The binder covers a surface of an SRPBCC family protein where a largely nonpolar loop meets neighboring helices and strands. It is a 64-residue minibinder with two helices and a tail.

Target sequence: MTNSEVEAEVDVAAGVEAEHDTLFRISARIEVAASAADAYAVVSDLPRCGEWSTECTGGRWVAGTPATVGAVFRGTNHRAEDVVAWAPVVRGEWTTESEVVAAEPGRAFRWAMRDSSGRRQESVWGFGIEATGHGCVVTHHFRMGAPTEGIRGITADMDATERRRFFSDWGAKVNADMTATLRRLKAVIEAD

Starting binder: SKKERERYKRRLEKRFRKADKKLFRLLHKGNKSKKDLRLIKKYDKEFNESFHKLQKNFGVYDLF

Modelled complex:
Amino acid sequence: MTNSEVEAEVDVAAGVEAEHDTLFRISARIEVAASAADAYAVVSDLPRCGEWSTECTGGRWVAGTPATVGAVFRGTNHRAEDVVAWAPVVRGEWTTESEVVAAEPGRAFRWAMRDSSGRRQESVWGFGIEATGHGCVVTHHFRMGAPTEGIRGITADMDATERRRFFSDWGAKVNADMTATLRRLKAVIEAD
Amino acid sequence: SKKERERYKRRLEKRFRKADKKLFRLLHKGNKSKKDLRLIKKYDKEFNESFHKLQKNFGVYDLF
């Protein structure tokens, strides 16, 4: 086991209680022995997501100039049958669309998930990068201010207790995914 | 037609929501019988099929 440790902060509130705050706010960070510019080059190249994401397998840019604000990435994703055995969520293959909302070379790259009508949702993912004397620190962050179209559909008939359980378990799953993503991402960036 | 396409979408949405509700209840049942496990497989399949048809025909559904 390496001495490199992922530090994570998780703030998950029940959907009812978080209506005007943050439903999810999760971040994790890792030290990377590579320049901030090298880290940015990897995290902003979303078609490479299959090398470091737990679920995204790849994709392509479908609108705008790649990796610039306003660009749209259509991602391909895979989830094994047994990964989320406690909830009715999609398994197998599915697609997503992501709109770039921040692209600051060597500092930050963020995207918002789009709904089925192409509208930006309050589901924002990304990376922050801070240069250090011996490399950089990469922070992976996720903020959901309101349930996405898919989560609204899944939780529509849940009572408050059921929703609280779903969001707690989902937050734990997302945190584990983000931690795994950072470990993979560190390896990818340092091998480039 | 436009009306036929809208009717198809509504039909898929109903299938999706029904499967979602049934599957959630079964997954959170404490002691699961052999019948329960068969129904989980059934509704998991229907949930995923209806979702993928909705996505293919009517756009992207984001779970995150």
């Amino acid at each position: 086991m390496t001495n490199s440790e992922v530090e994570a902060e998780v703030d998950v509130a029940a959907g009812v209680e978080a209506e005007h705050d943050t439903l999810f706010r999760i971040s994790a960070r890792i030290e990377v022995a590579a320049s901030a510019a090298d880290a940015y080059a990897v995290v902003s190249d979303l078609p490479r997501c299959g090398e470091w994401s737990t679920e995204c397998t790849g994709g392509r840019w479908v609108a705008g100039t790649p990796a610039t604000v306003g660009a749209v990435f259509r991602g391909t994703n895979h989830r094994a049958e047994d990964v989320v055995a406690w909830a009715p969520v999609v398994r197998g293959e599915w697609t997503t669309e992501s709109e770039v909302v921040a692209a600051e070379p060597g500092r930050a790259f963020r995207w918002a998930m789009r709904d089925s009508s192409g509208r930006r949702q309050e589901s924002v993912w990304g990376f922050g990068i801070e240069a250090t004397g011996h490399g950089c620190v990469v922070t992976h962050h996720f903020r959901m201010g309101a349930p996405t179209e898919g989560i609204r559909g899944i939780t529509a008939d849940m009572d408050a207790t059921e929703r609280r359980r779903f969001f707690s378990d989902w937050g734990a799953k997302v945190n584990a995914d983000m931690t795994a993503t950072l470990r993979r991402l560190k390896a990818v960036i340092e091998a480039d | 037609s436009k009306k036929e396409r809208e009717r198809y979408k509504r039909r898929l949405e109903k299938r999706f929501r029904k499967a979602d509700k049934k599957l959630f209840r079964l997954l959170h049942k404490g002691n699961k019988s052999k019948k329960d496990l068969r129904l989980i497989k059934k509704y998991d399949k229907e949930f995923n099929e209806s979702f993928h048809k909705l996505q293919k025909n009517f756009g992207v559904y984001d779970l995150f």

All structures and binding effects described here are computed, not measured in a laboratory. Mutations always refer to the binder, and each variant is compared with the baseline, the best design so far.

## Variant 1

Q: In the first helix, F24 rests against target P88, M158 and E162. What does F24H do?

A: It is predicted to diminish binding. No reliable pose emerges, but the smaller, more polar histidine may give up nonpolar contact that this baseline needs.

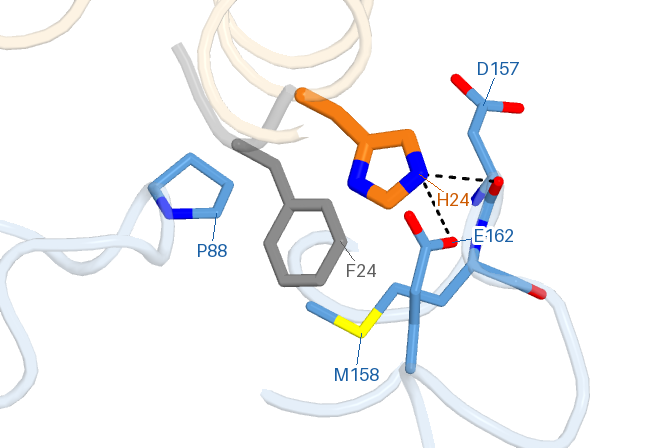
F24H near target P88, M158 and E162, with the old side chain gray, the new one orange and target residues blue. Each close-up shows one of several predicted models, with close polar atoms joined by dashes; the text goes by what most predictions agree on, which may be fewer bonds.

## Variant 2

Q: Binder F47 contacts target P88, V89, V90 and I154; F51 meets target V90 and W94; F58 grazes target S116; and F64 lies against target R79, W125 and W170. How does F47A/F51W/F58D/F64I fare?

A: It ranks worse and cannot be placed with confidence. Replacing four phenylalanines probably disturbs the nonpolar fit, though no single mutation can be blamed.

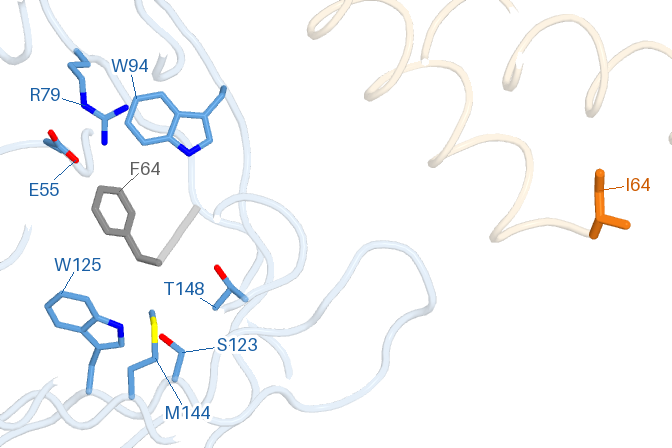
F64I overlaid on the baseline pose, near target R79, W94 and W125.

## Variant 3

Q: L27 touches target W86 and A87, while D62 contacts target M113 and hydrogen-bonds to target Q121. With F47 and F58 also replaced, what comes of L27G/F47S/F58D/D62P?

A: The set is predicted to be deleterious, and its pose is uncertain. Glycine and serine may strip away packing against the target loop, but the individual effects are inseparable.

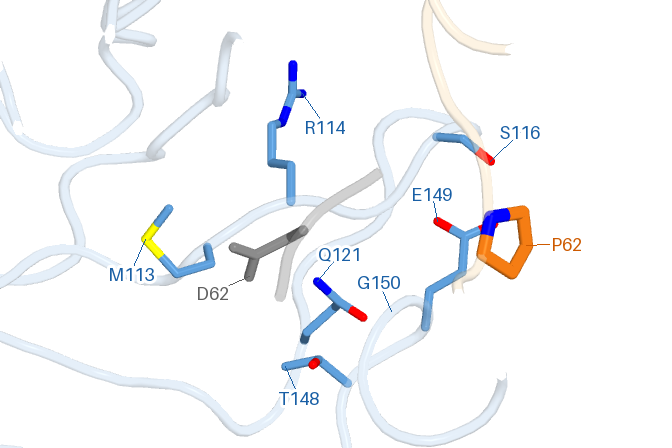
D62P overlaid on the baseline pose, near target M113, Q121 and T148.

## Variant 4

Q: L27F puts an aromatic ring where leucine meets target W86 and A87. What follows?

A: This is a poorer predicted binder, with no dependable pose. The rigid ring may fit this stretch of loop less well than leucine.

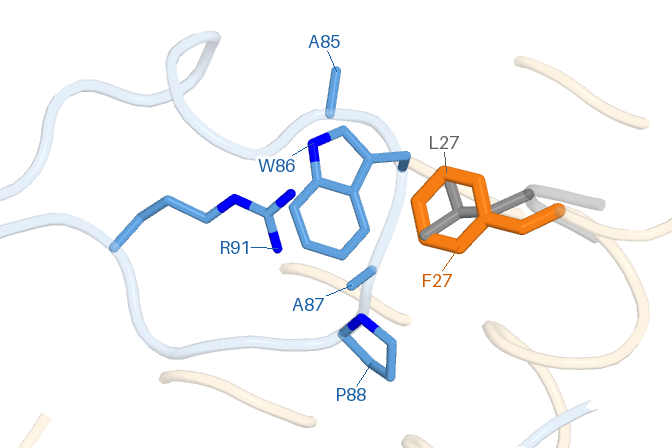
L27F overlaid on the baseline pose, beside target A85, W86 and A87.

## Variant 5

Q: F47 and F51 both touch target V90, H52 hydrogen-bonds to the backbone of target E93, and Y61 contacts target S116 and E149. How does F47W/F51I/H52Q/Y61N compare?

A: It is predicted to be damaging. The binder's placement is unresolved, and altered packing around target V90 is only one possible cause.

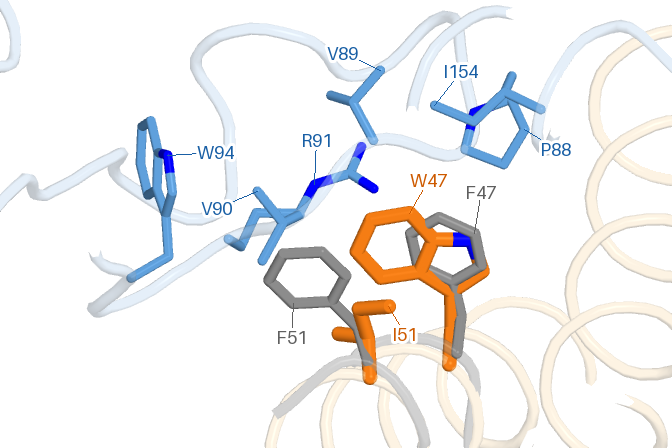
F47W/F51I overlaid on the baseline pose, near target P88, V90 and W94.

## Variant 6

Q: F51 sits against target V90 and W94. What happens with F51L alone?

A: The variant ranks worse and yields no trustworthy pose. Leucine is still hydrophobic, so the ring's size or flat shape probably matters.

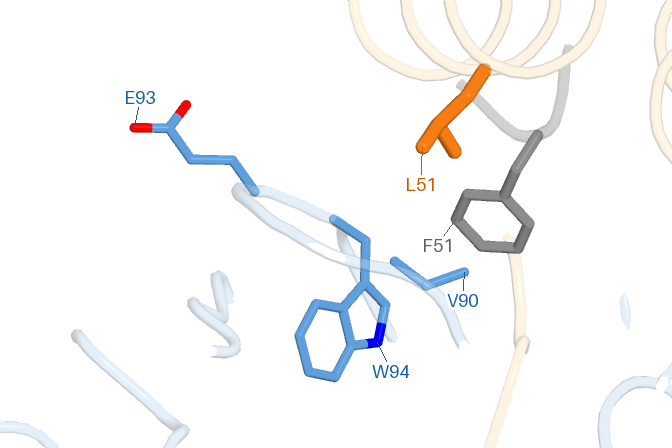
F51L beside target V90, E93 and W94.

## Variant 7

Q: L23 leans on target P88. What is the effect of L23R?

A: Binding is predicted to diminish. No clear pose is available, but a charged side chain is plausibly a poor partner for proline's nonpolar ring.

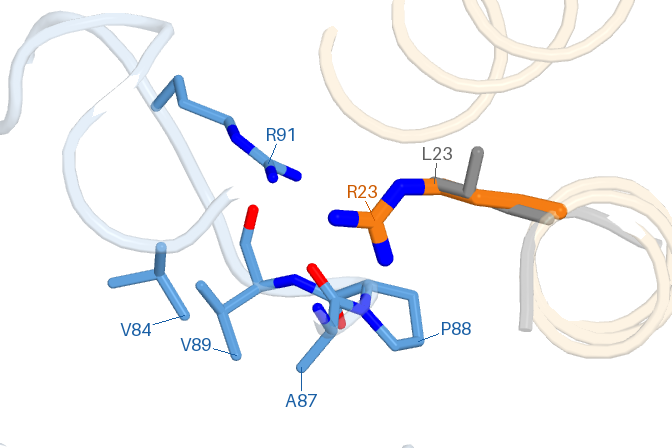
L23R overlaid on the baseline pose, near target A87, P88 and R91.

## Variant 8

Q: D20, in the first helix, lies against target I154. How does D20A fare?

A: It is predicted to boost binding greatly and becomes the baseline. A20 touches both P88 and I154 of the target. Elsewhere, binder H28 gains a hydrogen bond to target R165, while a few contacts lapse, including binder L27 with target W86. Alanine likely avoids the cost of burying a charge among nonpolar residues, and it also suits a helix.

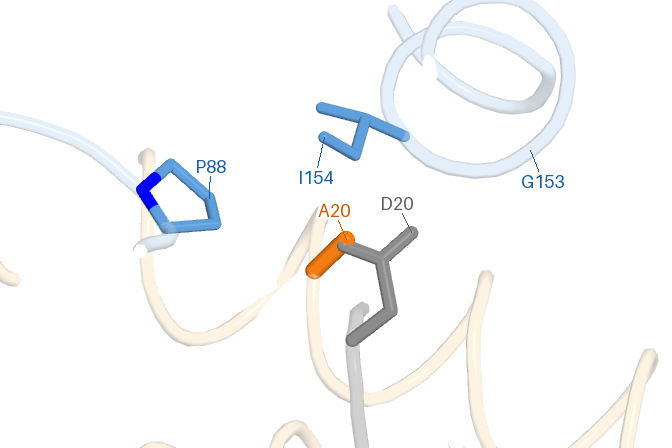
D20A beside target P88, G153 and I154.

## Variant 9

Q: F16 touches target G153 and I154, near A20. F24 now reaches target R165 and F166 too, and D62 adds a backbone hydrogen bond with target G150. What does F16E/A20I/F24R/D62E do?

A: It is predicted to be strongly deleterious. E16 has no steady partner, I20 keeps only target P88, and R24 and E62 merely brush the surface. Binder R25 also loses its salt bridge to target E162. Added charge and bulk may together unseat the first helix.

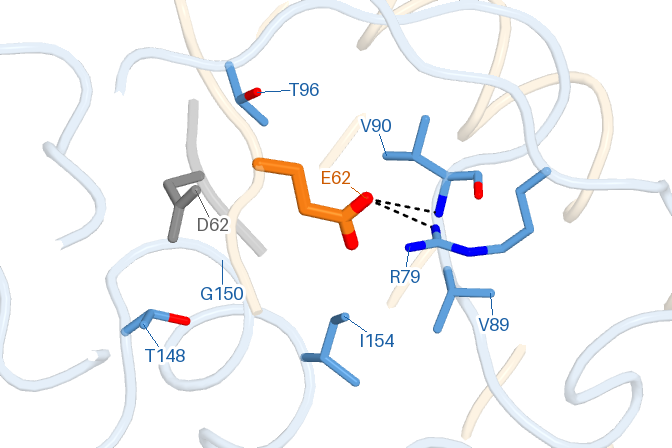
D62E with target T96, T148 and G150.

## Variant 10

Q: N48, in the second helix, hydrogen-bonds to the backbone of target V89 and R91. What comes of N48F?

A: The result is a far poorer predicted binder. F48 only skims target R91, and binder H52 loses its hydrogen bond to that residue's backbone. The exposed loop backbone apparently needs a polar partner, which phenylalanine cannot supply.

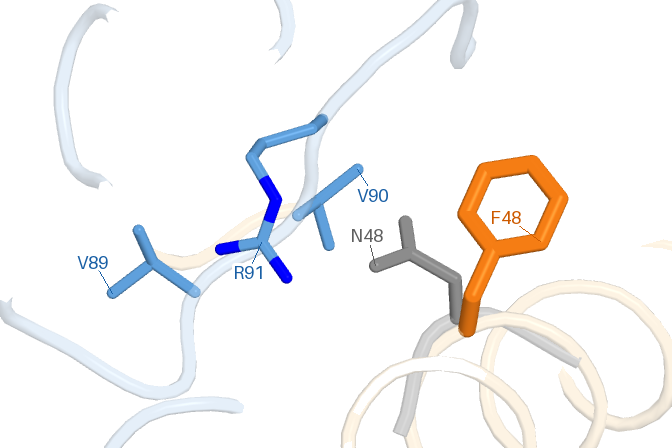
N48F beside target V89, V90 and R91.

## Variant 11

Q: D44 forms a salt bridge with target R91. How does D44L compare?

A: It ranks worse. Leucine still touches target R91 but cannot pair with its charge, the likely reason for the decline. Binder N48 and H52 also lose hydrogen bonds to the loop backbone.

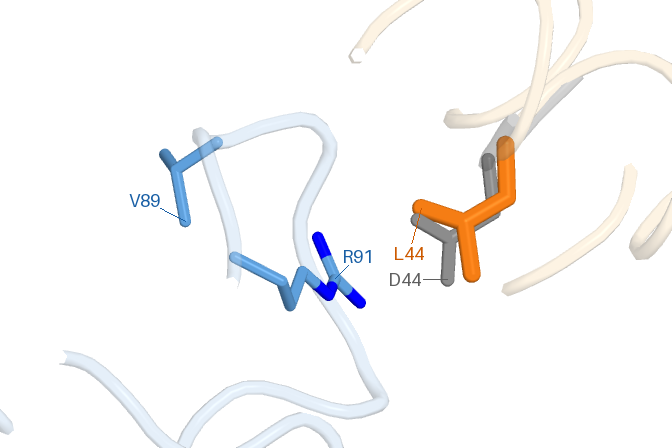
D44L near target V89 and R91.

## Variant 12

Q: A20 meets target P88 and I154, L27 meets target A85 and A87, and F51 meets target V90 and W94. H28 hydrogen-bonds to target R165 and D169. What follows from A20L/L27R/H28F/F51L?

A: The combination is predicted to be highly damaging, leaving no reliable pose. F51L is unfavorable alone in variant 6 and may contribute, as may crowding at position 20 or losing histidine's hydrogen bonds.

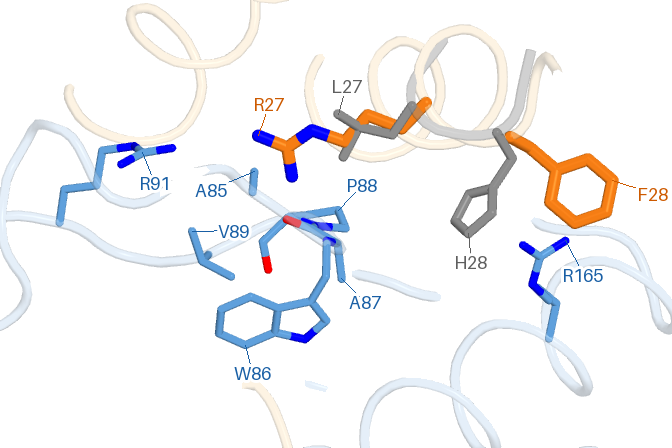
L27R/H28F overlaid on the baseline pose, near target W86, A87 and R165.

## Variant 13

Q: R17 forms a salt bridge with target D157, F24 and H28 both contact target R165, and G59 grazes target S116. How does R17P/F24N/H28W/G59H fare?

A: It ranks far worse. P17 touches target G153 and A156, while N24 and H59 make only glancing contacts. W28 lies against target R165 and F166 without histidine's hydrogen bonds. Lost packing, lost polar contacts and a proline within a helix could all contribute.

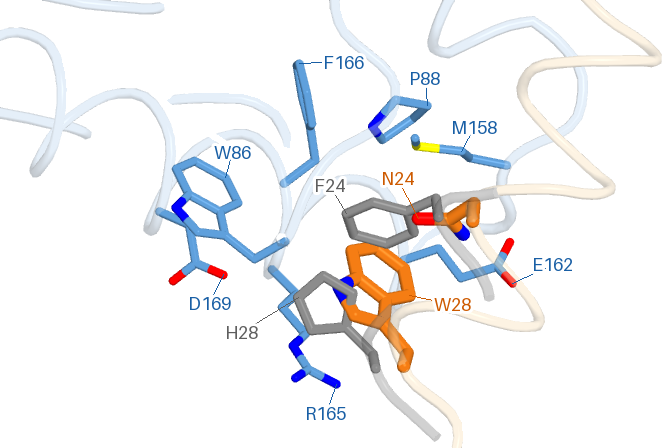
F24N/H28W among target P88, M158, R165 and D169.

## Variant 14

Q: F16 covers target G153 and I154. What does F16D do?

A: It is predicted to be neutral, and the baseline stays. D16 has no steady contact and binder R17 loses its salt bridge, while binder K9 gains a hydrogen bond to target S116. The ring's contacts seem dispensable, or are offset by such shifts.

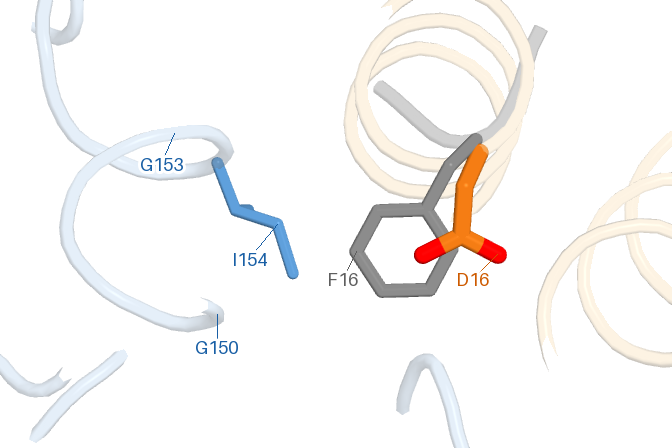
F16D near target G150, G153 and I154.

## Variant 15

Q: R17 pairs with target D157, F24 fills the patch around target M158, Y61 touches target E149 and G150, and D62 hydrogen-bonds to target Q121 and G150. What comes of R17A/F24H/Y61I/D62P?

A: The set is predicted to be beneficial and becomes the baseline. A17 makes little contact, and I61 retains target E149. H24 keeps phenylalanine's partners and adds a hydrogen bond to the backbone of target E162. P62 nestles against target R114, D115, Q121, T148 and E149, its backbone bonding to target T148 and G150. Binder F64 gains target F142 and F166.

Proline may stiffen the tail in a useful shape, but no mutation earns sole credit. F24H alone and D62P in another combination both rank worse on the starting design, so context appears to matter.

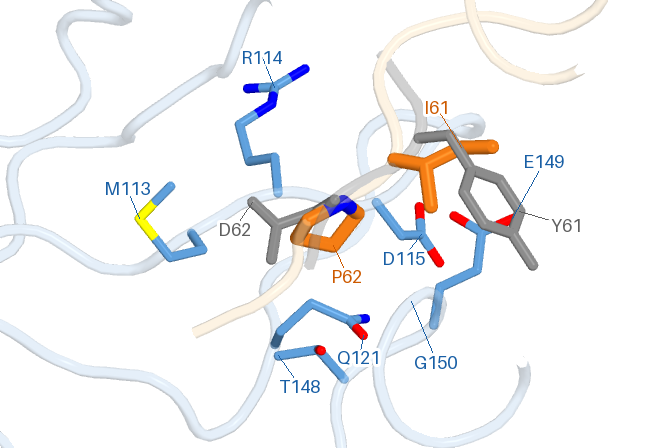
Y61I/D62P among target R114, Q121, T148 and E149.

## What the predictions favor

The best design carries R17A/D20A/F24H/Y61I/D62P and is a far better predicted binder than the start.

Final sequence: SKKERERYKRRLEKRFAKAAKKLHRLLHKGNKSKKDLRLIKKYDKEFNESFHKLQKNFGVIPLF

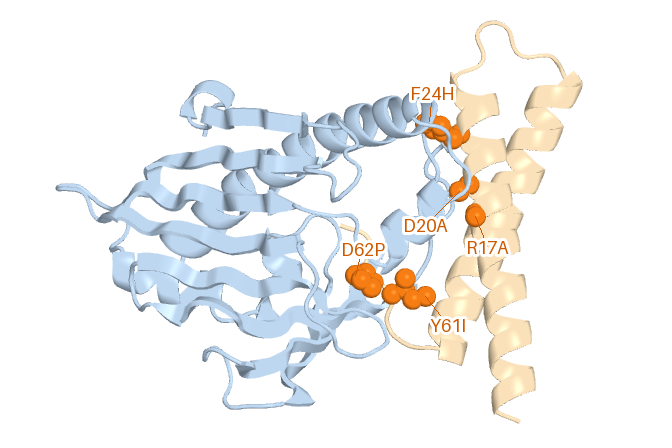
The final complex, with the target pale blue, the binder pale orange and side chains that differ from the start as orange spheres.

In the binder's first helix, the predictions most clearly favor a small, uncharged residue at position 20, facing target P88 and I154. They prefer leucine at 23 and 27. The better designs also keep a ring at 24, either phenylalanine or histidine depending on context, and a hydrogen-bonding histidine at 28. Position 16 appears more forgiving.

In the second helix, they favor aspartate at 44 opposite target R91, a hydrogen-bonding side chain at 48, and phenylalanine at 51. Binder F47 covers the nonpolar loop, while the tail seats P62 near target T148 and F64 among the target's aromatic residues, although these positions are only changed in combinations.

The predictions argue against charge at binder positions 20 and 23, phenylalanine at 27, a smaller side chain at 51, and hydrophobic replacements for the polar contacts at 44 and 48.